The target is a DUF5675 domain-containing protein from Bacteroidota.

Target sequence: MQIKVVRSVYTPTSTLGKMFINNSFFAYTLEDTDRNLKGDCQKKQKSKTAIDSGNYQVVLNFSNNFKKYLPLLLNVPCFEGIRIHGGNTCEDSLGCILIGEHSNMQDKIWNCASKVNSLVALLKSVEKKEKIWIEIAKDTAAVA

Starting minibinder: SAEAERIERELNAKFDKLLAEFMAIMMKKFAEKYPPESDKEYDERFNDFLVNGDEEQSEKLGRESKAIEAERERRLRAQ

Predicted starting complex, target first:
């Protein structure tokens, strides 16, 4: 299973984008500020920094903090415990990837619970048969 | 292309419908197993049910989502 997050809007506090699952549009995303770390952890501002763009393996496991099964990104430079979960603004992120059904494409997403539940069900549906990967990328139309 | 954009819209809508139908089935099955007077832990119990509650529905979701991806690839390649 291939998950892709395409980041397209960058504000001083927030990074907005879209999530695709096997090339199907799935959800809007919200993250903290993209600080272009490139593995330099000294550029990280605690709880206010988005993860580096790249490819990460995803596993579904139990979170004691959320008391729920959630996606976990593995081997994220400069970060531990990066998950995909619900929330409305960058203050809910703490470096994680938030997903929701709607966005103003500036600083908010909403109707997140249904998207989180659907993502968890999708990961469970394939986890015994294949590895799950997430690509975090910039919008190629904007860059090219 | 306009044809590629139409294909993408059609397959995205099909994927959205698949997820909506799956969730409706799971919510109905969940409500049948648990009292309607569930406390503030409803969200945590439903999360557990999605992961552990029905292997047949989970496997069906996996097959049907892959079928949508395969159809997308086939149609976009053929254009």
């Amino acid at each position: 299973m291939q998950i892709k997050v395409v980041r397209s809007v960058y504000t001083p506090t927030s990074t907005l984008g879209k999530m695709f699952i096997n090339n199907s549009f799935f959800a809007y995303t919200l993250e903290d500020t993209d600080r272009n770390l490139k593995g330099d952890c000294q550029k990280k501002q605690k709880s206010k920094t988005a993860i580096d763009s790249g490819n990460y393996q995803v596993v579904l496991n139990f979170s004691n903090n959320f008391k729920k099964y959630l996606p976990l990104l593995l081997n994220v430079p400069c970060f531990e415990g990066i998950r995909i979960h619900g929330g409305n603004t960058c203050e809910d992120s703490l470096g994680c990837i938030l997903i929701g059904e709607h966005s103003n494409m500036q600083d908010k997403i909403w109707n997140c619970a249904s998207k989180v539940n659907s993502l968890v069900a999708l990961l469970k549906s394939v986890e015994k048969k294949e590895k799950i990967w997430i690509e975090i990328a910039k919008d190629t139309a904007a860059v090219a | 292309s306009a044809e590629a954009e139409r294909i993408e819209r059609e397959l995205n809508a099909k994927f959205d419908k698949l997820l909506a139908e799956f969730m409706a089935i799971m919510m109905k099955k969940f409500a049948e197993k648990y009292p309607p007077e569930s406390d503030k832990e409803y969200d945590e119990r439903f999360n557990d049910f999605l992961v552990n509650g029905d292997e047949e529905q989970s496997e069906k979701l996996g097959r049907e989502s892959k079928a949508i991806e395969a159809e997308r690839e086939r149609r976009l390649r053929a254009q």

Every structure and binding outcome here is computed, not measured by experiment.

## Mutant 1

Q: The starting binder is the first reference. In its helix 2, E44 rests against the target's K67 and D48 grazes the target's Y69. Would E44Y/D48P be a predicted gain or loss for binding?

A: A large loss, with no reliable binding pose. Proline lacks the backbone NH that helices need and may distort helix 2, though neither substitution is tested alone.

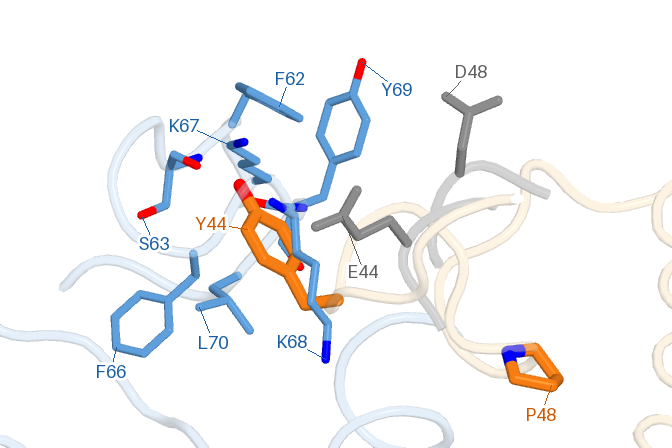
E44Y/D48P overlaid on the reference pose near target K67, K68 and Y69, with old side chains gray, new ones orange and target residues blue. Only one of the repeated predictions is pictured each time, with dashes for its possible hydrogen bonds; some don't hold up in repeat predictions, and the text doesn't count them.

## Mutant 2

Q: Helix 1's F15 contacts target I21, S24 and L122, and F22 contacts target A121. Binder D48 skims target Y69, and helix 3's E69 meets target N22. Is F15L/F22L/D48H/E69P predicted to bind worse than the reference?

A: Yes, far worse, with no convincing pose. Smaller nonpolar side chains and a proline within a helix are both plausible causes.

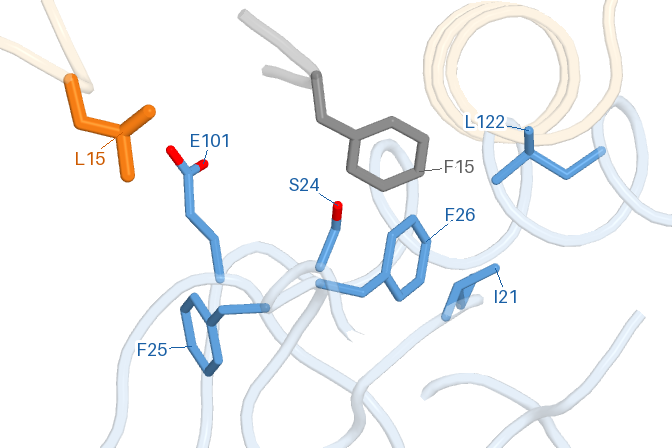
F15L overlaid on the reference pose near target I21, S24 and L122.

## Mutant 3

Q: Helix 1's L19 lies against target F26 and L122. What happens to predicted binding with L19Q?

A: It likely drops sharply. Q19 only brushes target F26, S118 and L122, and binder N12 loses its hydrogen bond to the target's F25 backbone. A polar amide probably suits this greasy patch poorly.

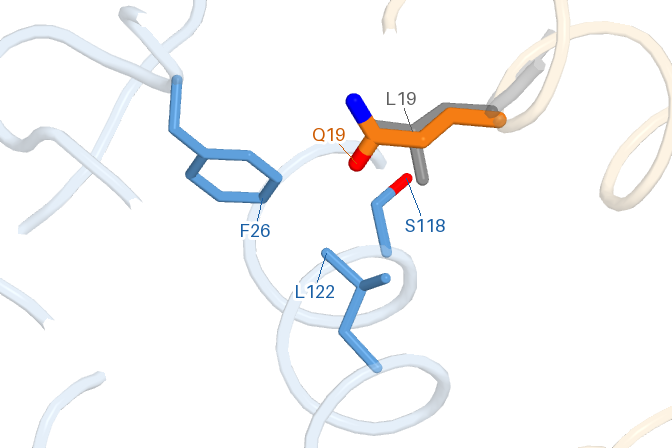
L19Q beside target F26, S118 and L122.

## Mutant 4

Q: Helix 3's R72 touches target N23 and S24, hydrogen-bonding to S24. Would R72N be a predicted gain or loss?

A: A loss. N72 makes no lasting target contact, and binder N12's hydrogen bond disappears too. Asparagine is probably too short to span the gap.

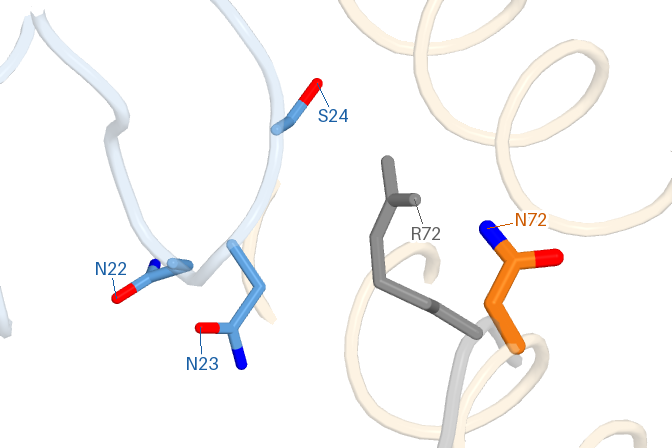
R72N near target N22, N23 and S24.

## Mutant 5

Q: Binder L19 contacts target F26 and L122, and E44 contacts target K67. In helix 3, K66 forms a salt bridge with target E130, and I68 grazes target S24. Is L19R/E44D/K66R/I68Y expected to bind worse?

A: Yes, much worse, and no dependable pose emerges. A charge on the nonpolar patch beneath position 19 is a likely cause, though the other substitutions may contribute.

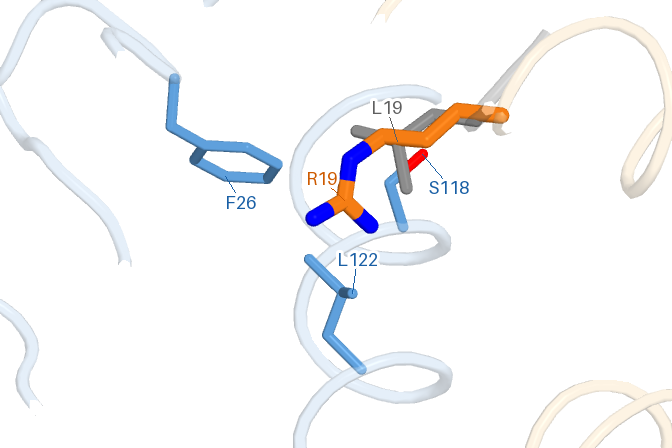
L19R overlaid on the reference pose near target F26 and L122.

## Mutant 6

Q: Helix 1's N12 hydrogen-bonds to the backbone of F25, in a target strand. What happens to predicted binding with N12I?

A: It likely falls a long way. I12 leans on target S24, while binder F15 loses contact with target I21 and S24. Isoleucine's side chain cannot hydrogen-bond, so it probably removes an anchor for helix 1.

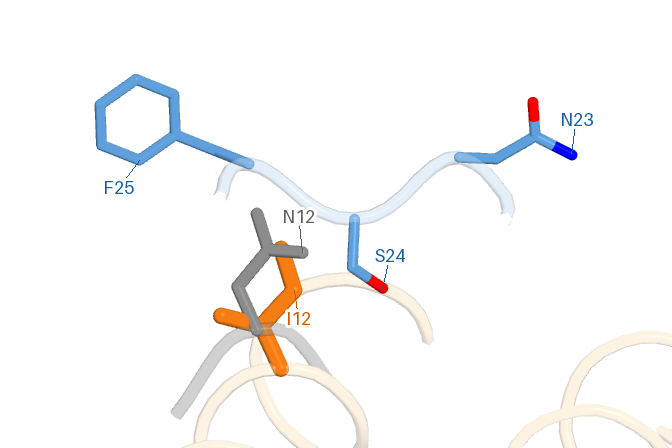
N12I beside target S24 and F25.

## Mutant 7

Q: Binder N12 bonds to the target's F25 backbone. In helix 3, S58 grazes target K124 and S125, S65 grazes target L122, and E69 meets target N22. Would N12Q/S58T/S65L/E69Q be a predicted gain or loss?

A: A gain, and this becomes the reference. Q12 keeps the hydrogen bond and adds packing against target S24 and F25. T58 and L65 sit firmly where the serines made only light contact, and Q69 still meets target N22. Fuller packing around a preserved anchor may explain it, but no single substitution can be credited.

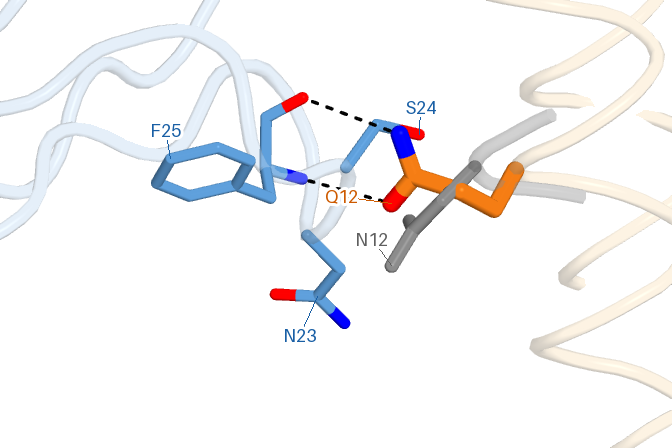
N12Q beside target S24 and F25.

## Mutant 8

Q: In helix 2, E44 contacts target K67 and L50 contacts target N117. Is E44M/L50D predicted to bind worse than the new reference?

A: Yes, far worse, with no trustworthy pose. Aspartate at 50 may put a charge where nonpolar packing is needed, although the substitutions' effects cannot be separated.

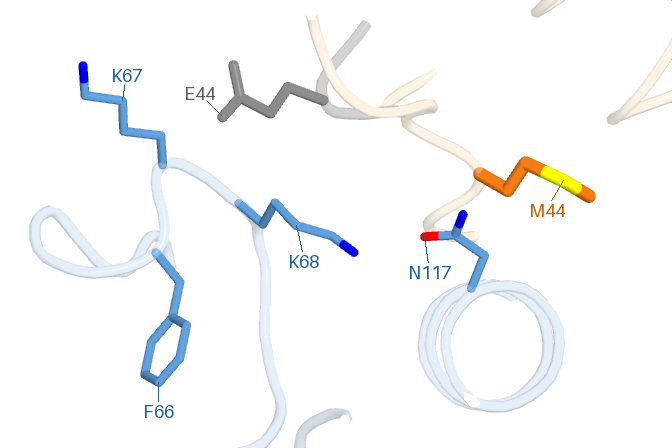
E44M overlaid on the reference pose near target K67 and K68.

## Mutant 9

Q: Helix 1's F22 covers A121, in a target helix. What happens to predicted binding with F22L?

A: It likely drops steeply. L22 hardly reaches target A121, and binder L61 loses that contact as well. Alanine offers little bulk, so the binder probably needs a large side chain to fill the space above it.

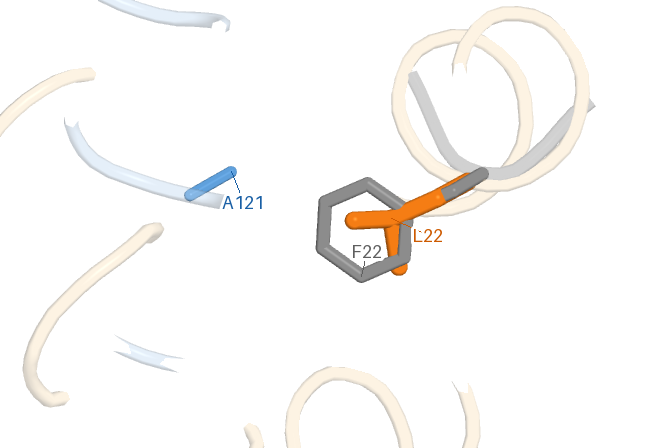
F22L beside target A121.

## Mutant 10

Q: Along helix 1, E8 skims target N23, L19 contacts target F26, S118 and L122, F22 covers target A121, and M23 meets target N117 and S118. Would E8D/L19Q/F22N/M23E be a predicted gain or loss?

A: A heavy loss, without a credible pose. Much of the helix's nonpolar face turns polar, which probably removes the benefit of burying it. L19Q was already damaging alone.

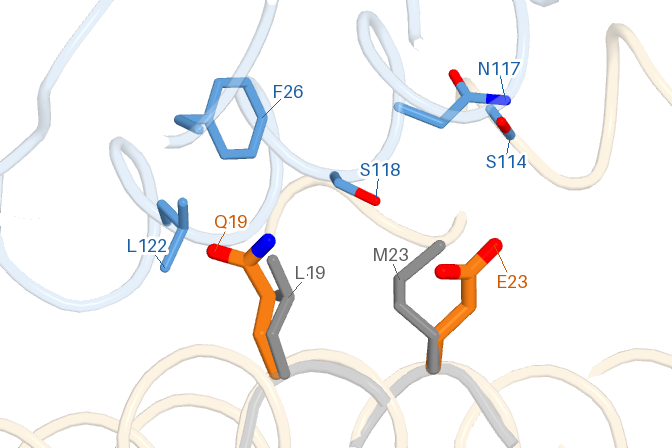
L19Q/M23E overlaid on the reference pose near target F26, N117, S118 and L122.

## Mutant 11

Q: Helix 2's E44 rests against target K67. Is E44R expected to bind worse than the reference?

A: No, it is predicted to bind better and becomes the reference. R44 rests against the same lysine, so the contacts do not explain the gain. Simple charge pairing would have favored glutamate.

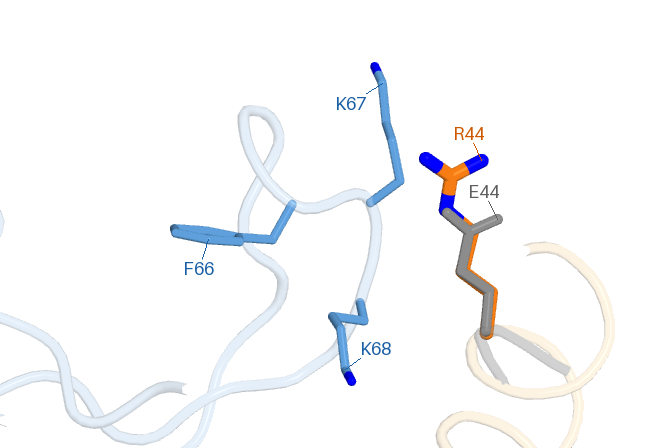
E44R near target F66, K67 and K68.

## Mutant 12

Q: Neither P35, in a binder loop, nor K40, in helix 2, touches the target consistently. What happens to predicted binding with P35S/K40E?

A: It likely goes up, and both substitutions join the reference. S35 and E40 also lack steady target contacts, leaving the gain unexplained. An indirect effect on loop shape or overall charge is possible.

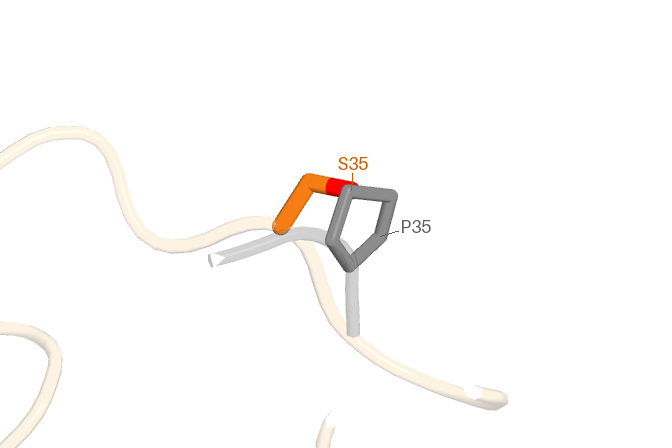
P35S, with no target residue close enough to be drawn.

## Mutant 13

Q: Helix 1's L11 just brushes target S24. Would L11D be a predicted gain or loss?

A: Neither one, so the reference keeps L11. D11 hydrogen-bonds to target S24 and binder Q69 to target N22, but binder R72 loses its bonds to both. The exchanges may roughly cancel.

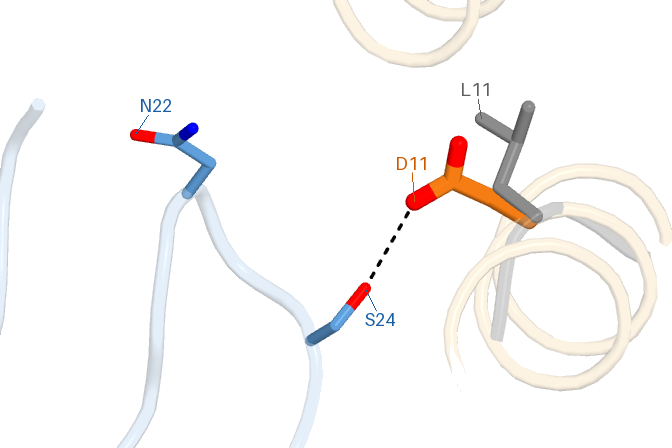
L11D near target N22 and S24.

## Mutant 14

Q: Binder L19 contacts target F26, S118 and L122, while helix 2's D43 pairs with target K68 and hydrogen-bonds to target N117. In helix 3, L61 lies on target A121, L122 and S125, and G62 grazes target S125 and V126. Is L19I/D43N/L61R/G62L predicted to bind worse?

A: Yes, far worse, with no reliable pose. Possible causes include a buried charge at 61, crowding at 62 and losing the charge needed for the salt bridge at 43.

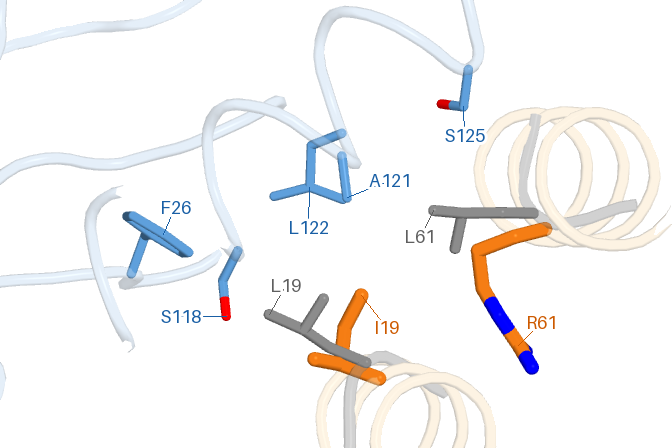
L19I/L61R overlaid on the reference pose near target F26, A121, L122 and S125.

## Mutant 15

Q: Binder M23 meets target N117 and S118, and G62 lightly touches target S125 and V126. What happens to predicted binding with M23F/G62V?

A: It likely falls sharply, and the binder shifts position. F23 lands on target A121 and L122, and V62 on target V126 and K129, while binder F15 loses target L122. Added bulk at either site may push the helices out of their close fit.

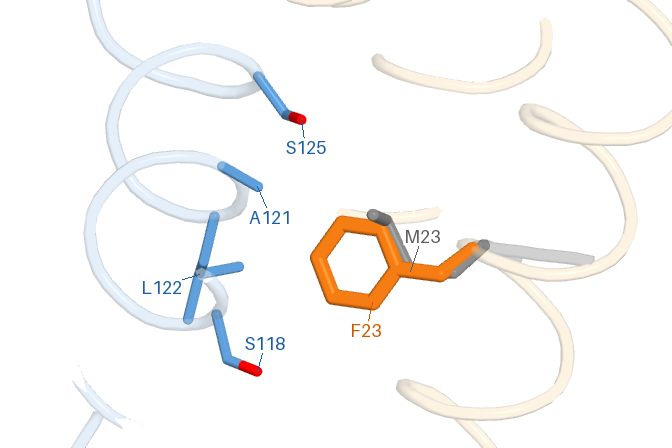
M23F near target S118, A121 and L122, with the old binder overlaid on the new pose.

## Mutant 16

Q: Binder F15 contacts target I21, S24, F26 and L122, and M23 meets target N117 and S118. Binder G62 skims target S125 and V126, and L65 rests on target L122. Would F15Y/M23L/G62N/L65E be a predicted gain or loss?

A: A large loss, with no convincing pose. A hydroxyl at 15 and a charge at 65 may both be unwelcome around target L122, but neither is tested separately.

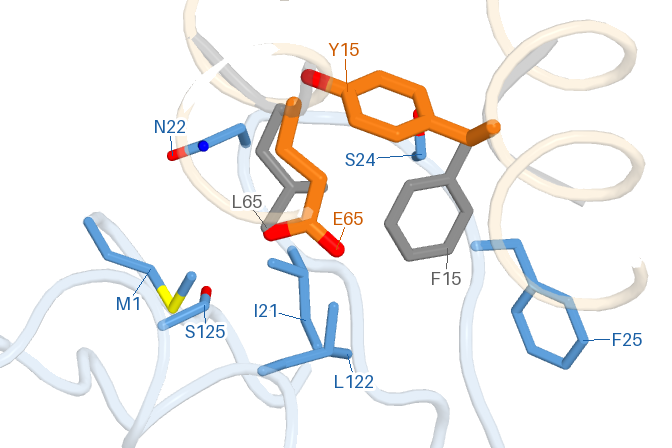
F15Y/L65E overlaid on the reference pose near target I21, S24 and L122.

## Mutant 17

Q: Binder Q12 bonds to the target's F25 backbone, L19 contacts target F26, S118 and L122, and F22 covers target A121. Helix 2's N52 grazes target Y69. Is Q12H/L19Y/F22P/N52H expected to bind worse?

A: Yes, much worse, and no dependable pose is found. Proline at 22 removes the ring and may kink helix 1, while the changes at 12 and 19 could disturb its other footholds.

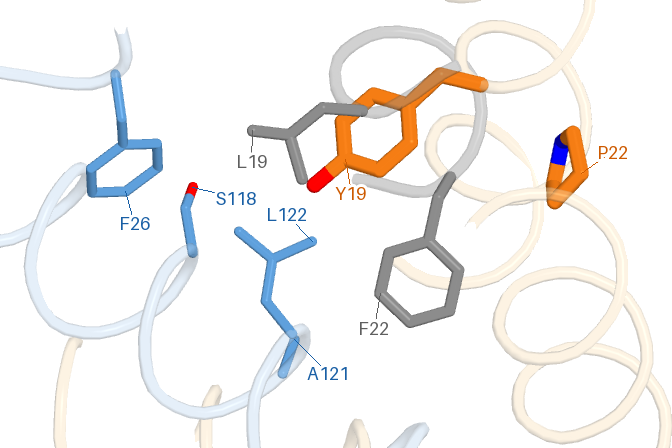
L19Y/F22P overlaid on the reference pose near target F26, A121 and L122.

## Mutant 18

Q: Binder D43 engages target K68 and N117, and N52 skims target Y69. Binder T58 contacts target K124 and S125, and L61 contacts target A121, L122 and S125. What happens to predicted binding with D43Y/N52W/T58Y/L61W?

A: It likely goes down. Y43 meets target A113 and S114, bonding to N117 through a backbone group, and W52 hydrogen-bonds to target Y69. Y58 adds target A121, and W61 keeps leucine's partners. The extra contacts may not repay the lost salt bridge to target K68, though any of these rings could also fit poorly.

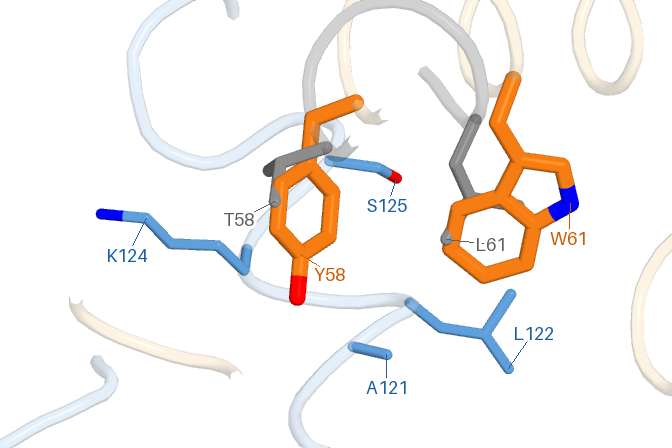
T58Y/L61W beside target A121, L122, K124 and S125.

## What the predictions favor

The best design is mutant 12, which carries N12Q/P35S/K40E/E44R/S58T/S65L/E69Q. It has a confidently modelled interface and is predicted to bind far better than the starting binder.

Final sequence: SAEAERIERELQAKFDKLLAEFMAIMMKKFAEKYSPESDEEYDRRFNDFLVNGDEEQTEKLGRELKAIQAERERRLRAQ

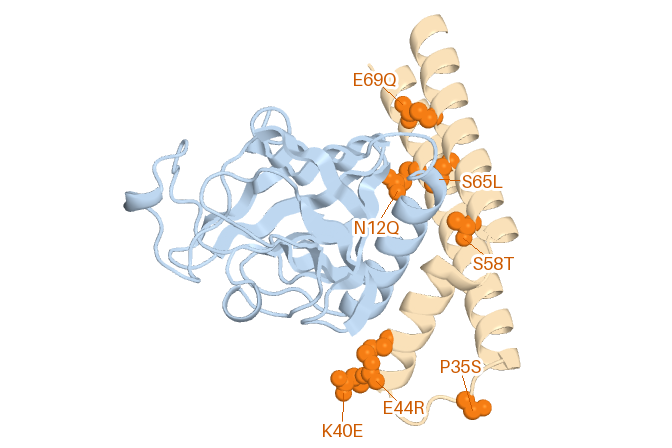
The final complex, with the target pale blue, the binder pale orange and side chains that differ from the start as orange spheres.

The predictions favor a snug nonpolar center over target F26, A121 and L122. Single substitutions support leucine at binder position 19 and phenylalanine at 22. Binder F15, M23, L50, L61 and L65 complete this face, though they are changed only in combination.

Around it, the models favor an amide at binder position 12 to bond with the target's F25 backbone, and a long arginine at 72 to reach target N22 through S24. Arginine also outperforms glutamate at 44. The best design further uses T58 against target K124 and S125, N47 bonded to target Y69 and N117, V51 against target Y69 and K124, and acidic D43 and E55 paired with target K68 and K128.

The predictions argue against making the center polar, shrinking binder F22 or R72, and losing the hydrogen bond at 12. Combined substitutions also suggest avoiding prolines within the helices and extra bulk at binder positions 23 and 62.